# Reading a nanobody interface on a bacterial monooxygenase

An aspartate juts from a helix of a bacterial antibiotic biosynthesis monooxygenase, offering its negative charge to a nanobody. This enzyme is our target. All structures and binding effects here are computed predictions, with no experimental measurements behind them.

Target sequence: MQLVLLVEFLVRPGFAERFGELVRANARTSIEQEDGCQRFDVLVEPQESRRFILYEIYDDEAAFDLHLHSPHYHSFATAIDGQIEERSIRKLGFYAAPDKRREIDRQSS

Starting nanobody: EVQLVESGGGVVQPGGSLRLSCVASRIRFGIDLMAWYRQTPGNQRDWLATITRLGYTIYADSVKGRFTVSRDNAKNTVYLQMNSLRPEDTALYYCRDIILGYWGQGTLVTVSS

Modelled complex:
Amino acid sequence: MQLVLLVEFLVRPGFAERFGELVRANARTSIEQEDGCQRFDVLVEPQESRRFILYEIYDDEAAFDLHLHSPHYHSFATAIDGQIEERSIRKLGFYAAPDKRREIDRQSS
Amino acid sequence: EVQLVESGGGVVQPGGSLRLSCVASRIRFGIDLMAWYRQTPGNQRDWLATITRLGYTIYADSVKGRFTVSRDNAKNTVYLQMNSLRPEDTALYYCRDIILGYWGQGTLVTVSS
């Protein structure tokens, strides 16, 4: 069963641009180098540029564990140390995941 | 709102061993990435070791081969086994939940002859 993460950061004033660079690098490296990381979206709240939300999908708990063991995660975690005002994480699983392409194709057939 | 409590510190002679414990409480989603740090007066906290939920570890070069981090997930506890202790290992030792950013209060280790 895939593991879905919703991770939230509120970064300190003045850190948002740097955080965006760091988290984007972590996200890109995770997708490119981790077979078990299937999605890593970096979202920002429209009315609070210091609030980032990460939407991550791993094949399972072991895939997430390997992500946490990776050098790119360690680099990210070290670089943001002391710069975060609030953080949270939720572990979720898919209840349903309809695909727009699949739904359109079903309706057409 | 995770609470971390270290224990097991004390006074030991050079070459001796100590085992530190870090017990986590008030946990809703578990502790996925735990680390040990230490701090001497007037300095930043130095990272020592990290352990994932499934037991993958990484160590700072300064302690590799002498320190071993482990965990018991049923007890929400992380351990630091410190062997071949040296006077420069004298410090306040902290555990940390890396993902959520929580620190313990620390436990003092003194290595002196």

Numbering runs sequentially along each chain, without an antibody scheme. The aspartate is target Asp65, which meets the binder's CDR2 loop, as does nearby His69. CDR1 lies by target Leu68, Tyr73 and Lys91, while CDR3 reaches a target strand carrying Arg87 and Ile89. Each round mutates the running best, initially the starting nanobody, and is compared with it.

## The loops around the helix

Round 1. What does Leu33Tyr do in CDR1?

Prediction: binding is greatly reduced. Binder Leu33 packs against target Leu68 and Tyr73, whereas the tyrosine variant has no reliable docked structure. A large ring with a polar tip may not fit this hydrophobic spot.

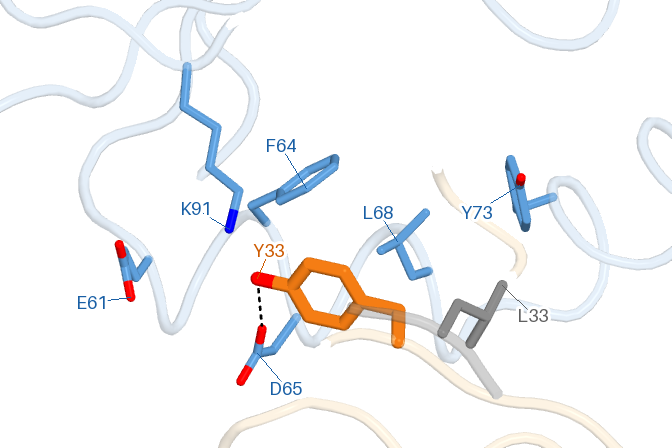
Leu33Tyr near target Leu68 and Tyr73, with the old side chain gray, the new one orange and target residues blue. The close-ups each come from a single predicted structure, whose polar contacts are dashed; a bond that most other predictions lack is treated as absent in the text.

Round 2. How does Leu54Phe + Tyr56Trp + Leu100Gln fare across CDR2 and CDR3?

Prediction: a large reduction in binding. Binder Leu54 originally touches target Ala62 and Asp65, Tyr56 lies against Leu66 and His69, and Leu100 meets Ser88. The variant cannot be placed with confidence. The bigger rings might crowd the helix, but no single mutation can be blamed.

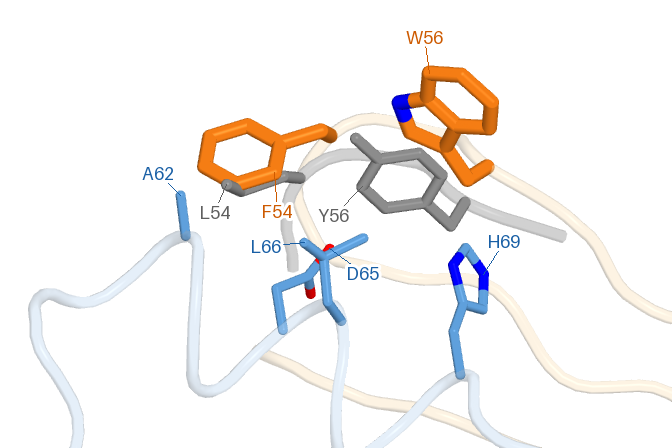
Tyr56Trp and Leu54Phe beside target Ala62, Asp65, Leu66 and His69.

Round 3. What follows from Asp32Leu + Ile99Phe, in CDR1 and CDR3?

Prediction: binding is sharply reduced. Binder position 32 trades its salt bridge with target Lys91 for packing against Ile89. Phe99 keeps the isoleucine's contacts with target Leu68, Ile89 and Arg87, and also reaches Val7 and Phe64. More hydrophobic contact does not guarantee a better design.

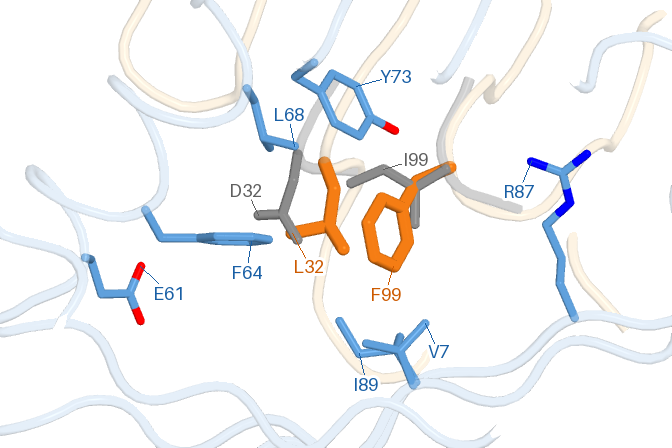
Ile99Phe and Asp32Leu among target Val7, Phe64, Leu68 and Ile89.

Round 4. And Asp32Leu alone?

Prediction: binding is reduced, though less severely. Leucine touches target Lys91 but cannot pair with its charge, and binder Ile99 loses its backbone hydrogen bond to target Arg87. The salt bridge seems worth more than relief from the aspartate's like-charged neighbor, target Glu61. In this background, adding Phe99 apparently deepens the loss.

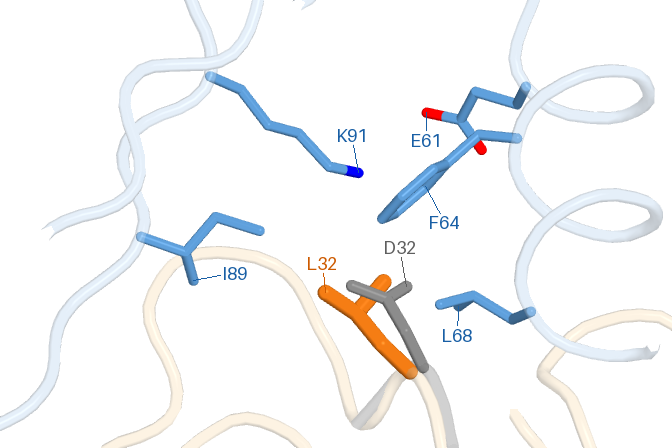
Asp32Leu near target Glu61 and Lys91.

Round 5. How does CDR2 respond to Thr52Ser + Leu54Trp?

Prediction: binding is much reduced. Binder Thr52 hydrogen-bonds to target Asp65 and packs against Leu68 and His69. Serine keeps the hydroxyl but lacks the methyl, while tryptophan adds bulk where Leu54 meets target Ala62. Either might explain why no dependable complex emerges.

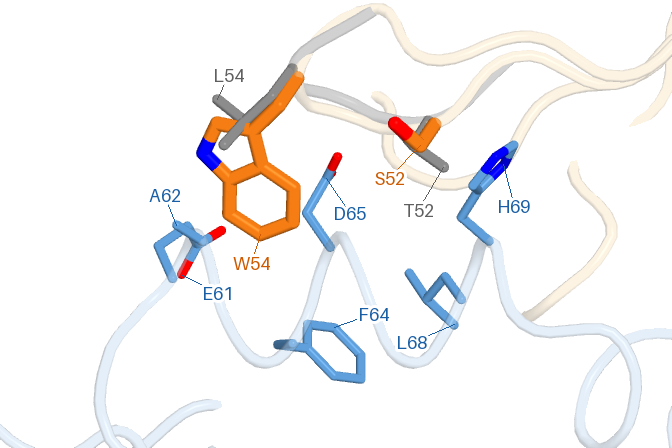
Leu54Trp and Thr52Ser, overlaid on the earlier design's pose, near target Ala62, Asp65, Leu68 and His69.

## The strand and the helix face

Round 6. What comes of Phe29Asp + Ile98Met, in CDR1 and CDR3?

Prediction: binding is improved, and this becomes the running best. Binder Phe29 only grazes target Ile89 and Lys91, whereas Asp29 forms a salt bridge with Lys91, despite lying near Glu61. Met98 retains a backbone hydrogen bond to target Arg87, though binder Ile99 loses its own. The new charge pair is a plausible cause, but neither mutation is tested alone.

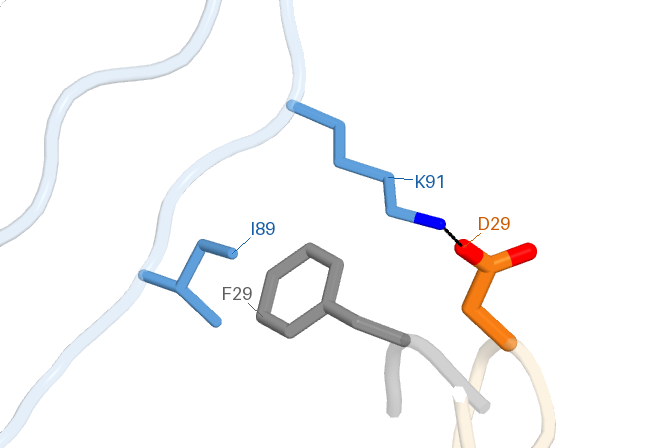
Phe29Asp beside target Ile89 and Lys91.

Round 7. What is the effect of Leu54Val in CDR2?

Prediction: reduced binding. Valine keeps the packing and backbone hydrogen bond with target Asp65 but no longer reaches Ala62. Leucine's extra length appears useful on this face of the helix.

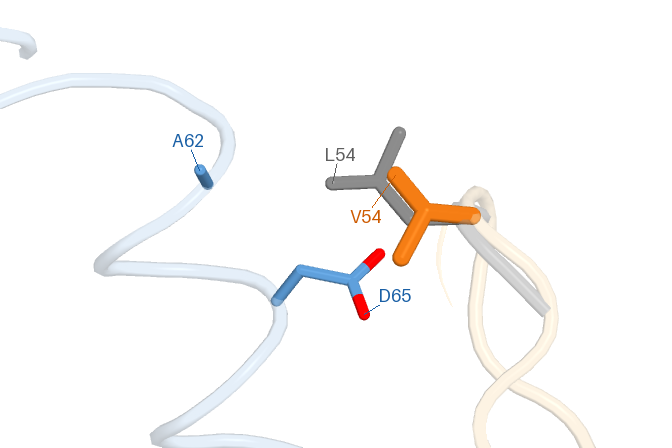
Leu54Val next to target Ala62 and Asp65.

Round 8. Where does Leu54Pro + Leu100Met lead?

Prediction: binding is heavily reduced, and the docking becomes uncertain. Binder Leu54 makes a backbone hydrogen bond to target Asp65, and proline has no amide hydrogen to donate. That makes it a suspect, although replacing Leu100, which rests against target Ser88, may also matter.

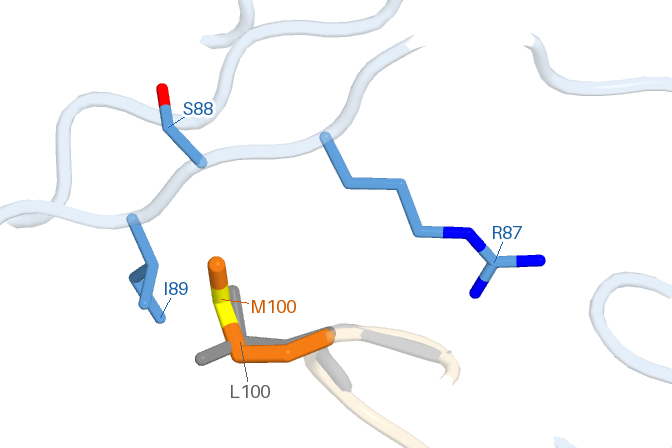
Leu100Met, overlaid on the earlier design's pose, beside target Arg87, Ser88 and Ile89.

Round 9. What happens with Leu33His + Arg53Tyr, in CDR1 and CDR2?

Prediction: binding is greatly reduced. Histidine puts a polar ring where binder Leu33 meets target Leu68 and Tyr73. Tyrosine removes the charge of binder Arg53, which lies near the like-charged target Lys91 and bonds through its backbone to Asp65. With no trustworthy structure, the two effects cannot be separated.

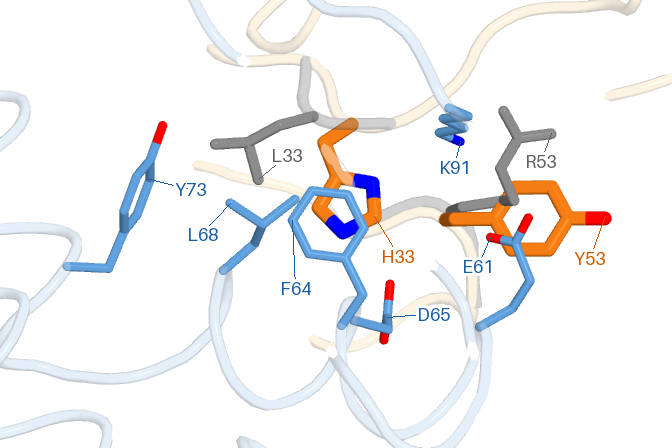
Leu33His and Arg53Tyr near target Asp65, Leu68, Tyr73 and Lys91.

Round 10. How about Leu33Gln + Thr57Ala in the same loops?

Prediction: a steep reduction in binding, with no settled placement on the target. Binder Thr57 merely brushes target His69, so suspicion falls on the glutamine. Like tyrosine and histidine, it brings a polar group to target Leu68 and Tyr73, which seem to prefer a nonpolar partner.

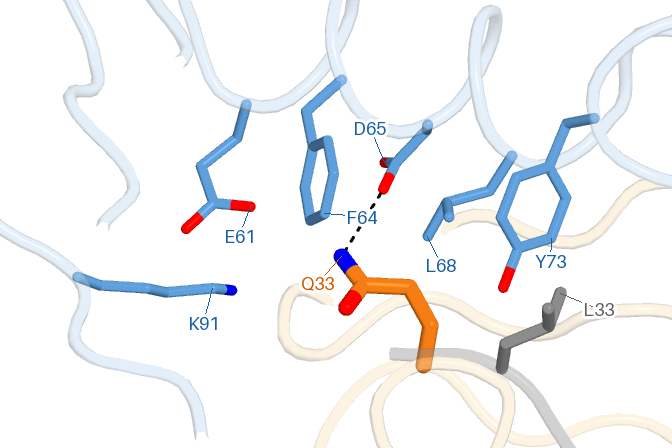
Leu33Gln facing target Phe64, Leu68 and Tyr73.

Round 11. What does Arg53Lys + Leu54Pro + Arg96Ile bring?

Prediction: binding is strongly reduced, and the variant's position is unresolved. Lysine preserves the charge at binder position 53, but proline again threatens the backbone bond to target Asp65. In CDR3, isoleucine cannot make Arg96's salt bridge with target Asp81. Either loss could contribute.

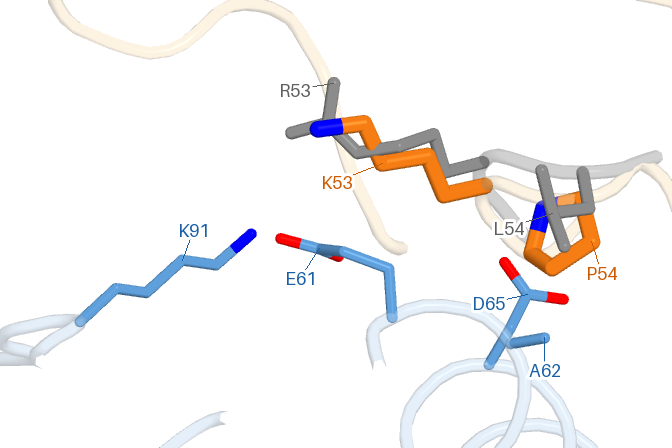
Arg53Lys and Leu54Pro, overlaid on the earlier design's pose, near target Glu61, Ala62, Asp65 and Lys91.

## Around the histidines and the hydrophobic patch

Round 12. What changes with Ile58Arg in CDR2?

Prediction: binding is improved, giving a new running best. Isoleucine simply packs against target His69. Arginine hydrogen-bonds to that residue's backbone and extends to His74. Its length and hydrogen-bond donors probably suit the end of the helix, where backbone carbonyls are often free.

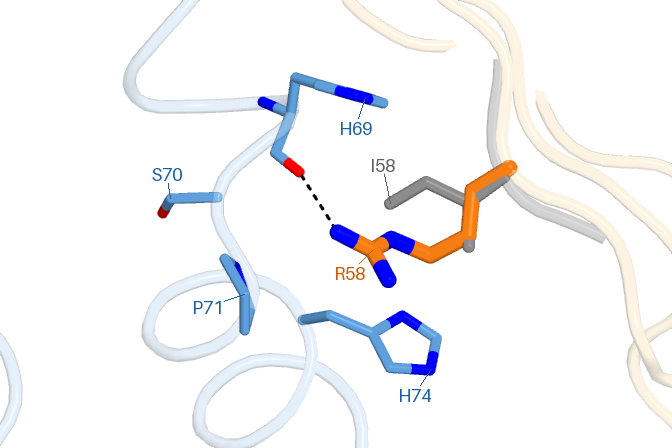
Ile58Arg beside target His69, Ser70, Pro71 and His74.

Round 13. How does CDR3 take Met98Phe + Ile99Leu?

Prediction: binding is essentially unchanged, so the running best stays. Phe98 packs against target Ala77 but gives up the backbone bond to Arg87. Leu99 takes on such a bond and adds target Tyr73 to its contacts with Leu68 and Ile89. Elsewhere, binder Arg58 and Leu100 pick up target Pro71 and Ile89, respectively, without a clear net benefit.

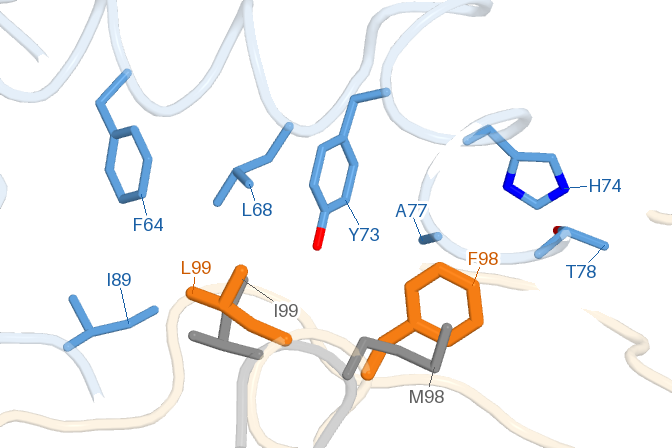
Ile99Leu and Met98Phe among target Leu68, Tyr73, Ala77 and Ile89.

Round 14. What results from Tyr56Arg + Arg96Lys + Ile99Phe?

Prediction: improved binding, and all three mutations are carried forward. Arg56 still packs against target Leu66 and His69 while adding a salt bridge to Asp65. Lys96 keeps the salt bridge with target Asp81 and is no longer close to the like-charged Arg87. Phe99 adds packing against target Phe64 and regains the backbone bond to Arg87.

Neighbors shift too: binder Met98 meets target His74, and framework Trp103 hydrogen-bonds to Asp81, while binder Asp32 and Thr52 lose some packing. The credit belongs to the group, and the contrast with round 3 suggests that the value of Phe99 depends on its surroundings.

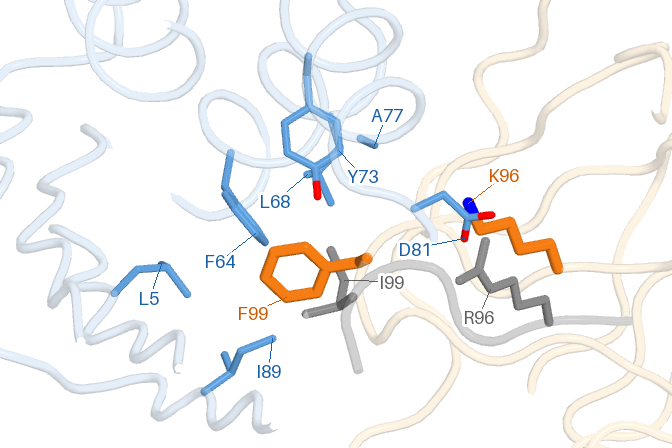
Ile99Phe and Arg96Lys near target Phe64, Leu68, Asp81 and Ile89.

Round 15. How does Leu33His + Arg56Tyr + Phe99Tyr compare?

Prediction: binding is greatly reduced, and no convincing complex forms. Tyr56 cannot make the salt bridge to target Asp65. His33 and Tyr99 both bring polar atoms toward the hydrophobic patch around target Leu68, where burying them may be costly.

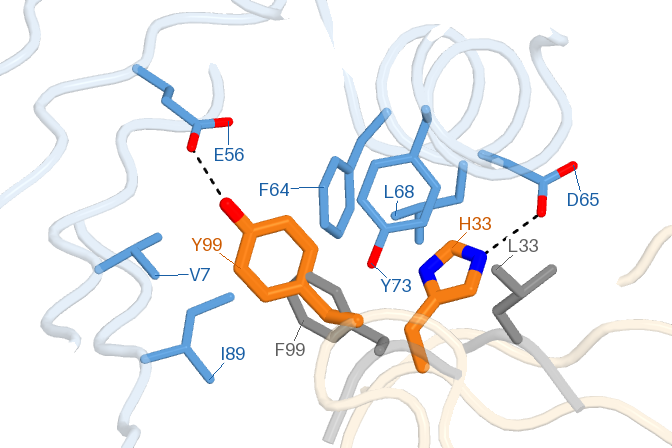
Phe99Tyr and Leu33His among target Phe64, Leu68, Tyr73 and Ile89.

Round 16. What does Arg56Gly + Arg58Tyr + Leu100Thr do?

Prediction: a large reduction in binding. Glycine forfeits the salt bridge to target Asp65 and the packing against Leu66. Tyr58 keeps the hydrogen bond to target His69's backbone and touches Ser70 and His74, but loses a bond Arg58 by now makes to the histidine's side chain. Position 100 makes little contact either way. Target Asp81 switches partners from binder Trp103 to Tyr37. Losing Arg56 may matter most, though it is not isolated.

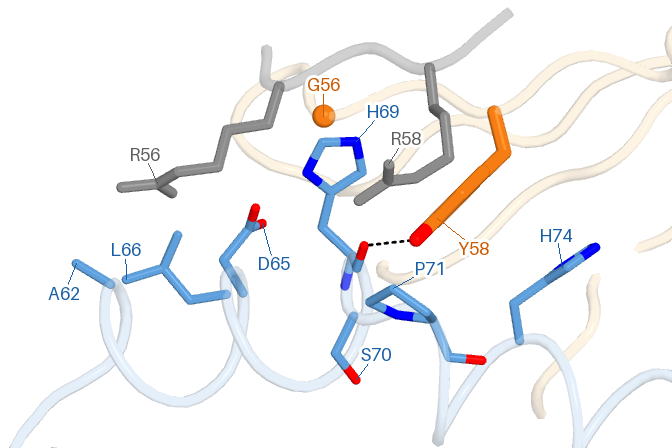
Arg58Tyr and Arg56Gly near target Asp65, Leu66, His69 and His74.

## The whole interface

The overall best is the round 14 design, carrying Phe29Asp + Tyr56Arg + Ile58Arg + Arg96Lys + Ile98Met + Ile99Phe. Its predicted binding is greatly improved over the start, and its interface is modelled with confidence.

Final nanobody: EVQLVESGGGVVQPGGSLRLSCVASRIRDGIDLMAWYRQTPGNQRDWLATITRLGRTRYADSVKGRFTVSRDNAKNTVYLQMNSLRPEDTALYYCKDMFLGYWGQGTLVTVSS

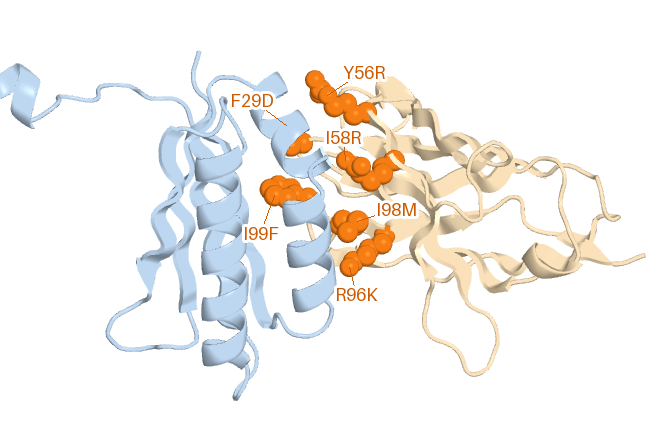
The final complex, with the target pale blue, the binder pale orange and side chains that differ from the start as orange spheres.

## What this target wants

The predictions favor a hydrophobic center bordered by matched charges. Target Phe64, Leu68, Tyr73 and Ile89 form that center, met by leucine at binder position 33 and a nonpolar residue at 99, phenylalanine in the best design. Along the helix, they favor keeping binder Thr52 and Leu54 against target Asp65, with Leu54 also reaching Ala62, and placing arginine at 58 to bond with target His69.

Around the edge, the favored design offers binder Asp29 and Asp32 to target Lys91, Arg56 to target Asp65, and Lys96 to target Asp81. Of these, only Asp32 is tested on its own, so the others are supported as parts of combinations, as is binder Met98 against target His74.

The predictions argue against polar or bulky replacements at binder position 33, removing the charge at 32, and shortening Leu54. Aromatic rings or proline at 54, and loss of Arg56, also look unfavorable, although they appear only alongside other mutations.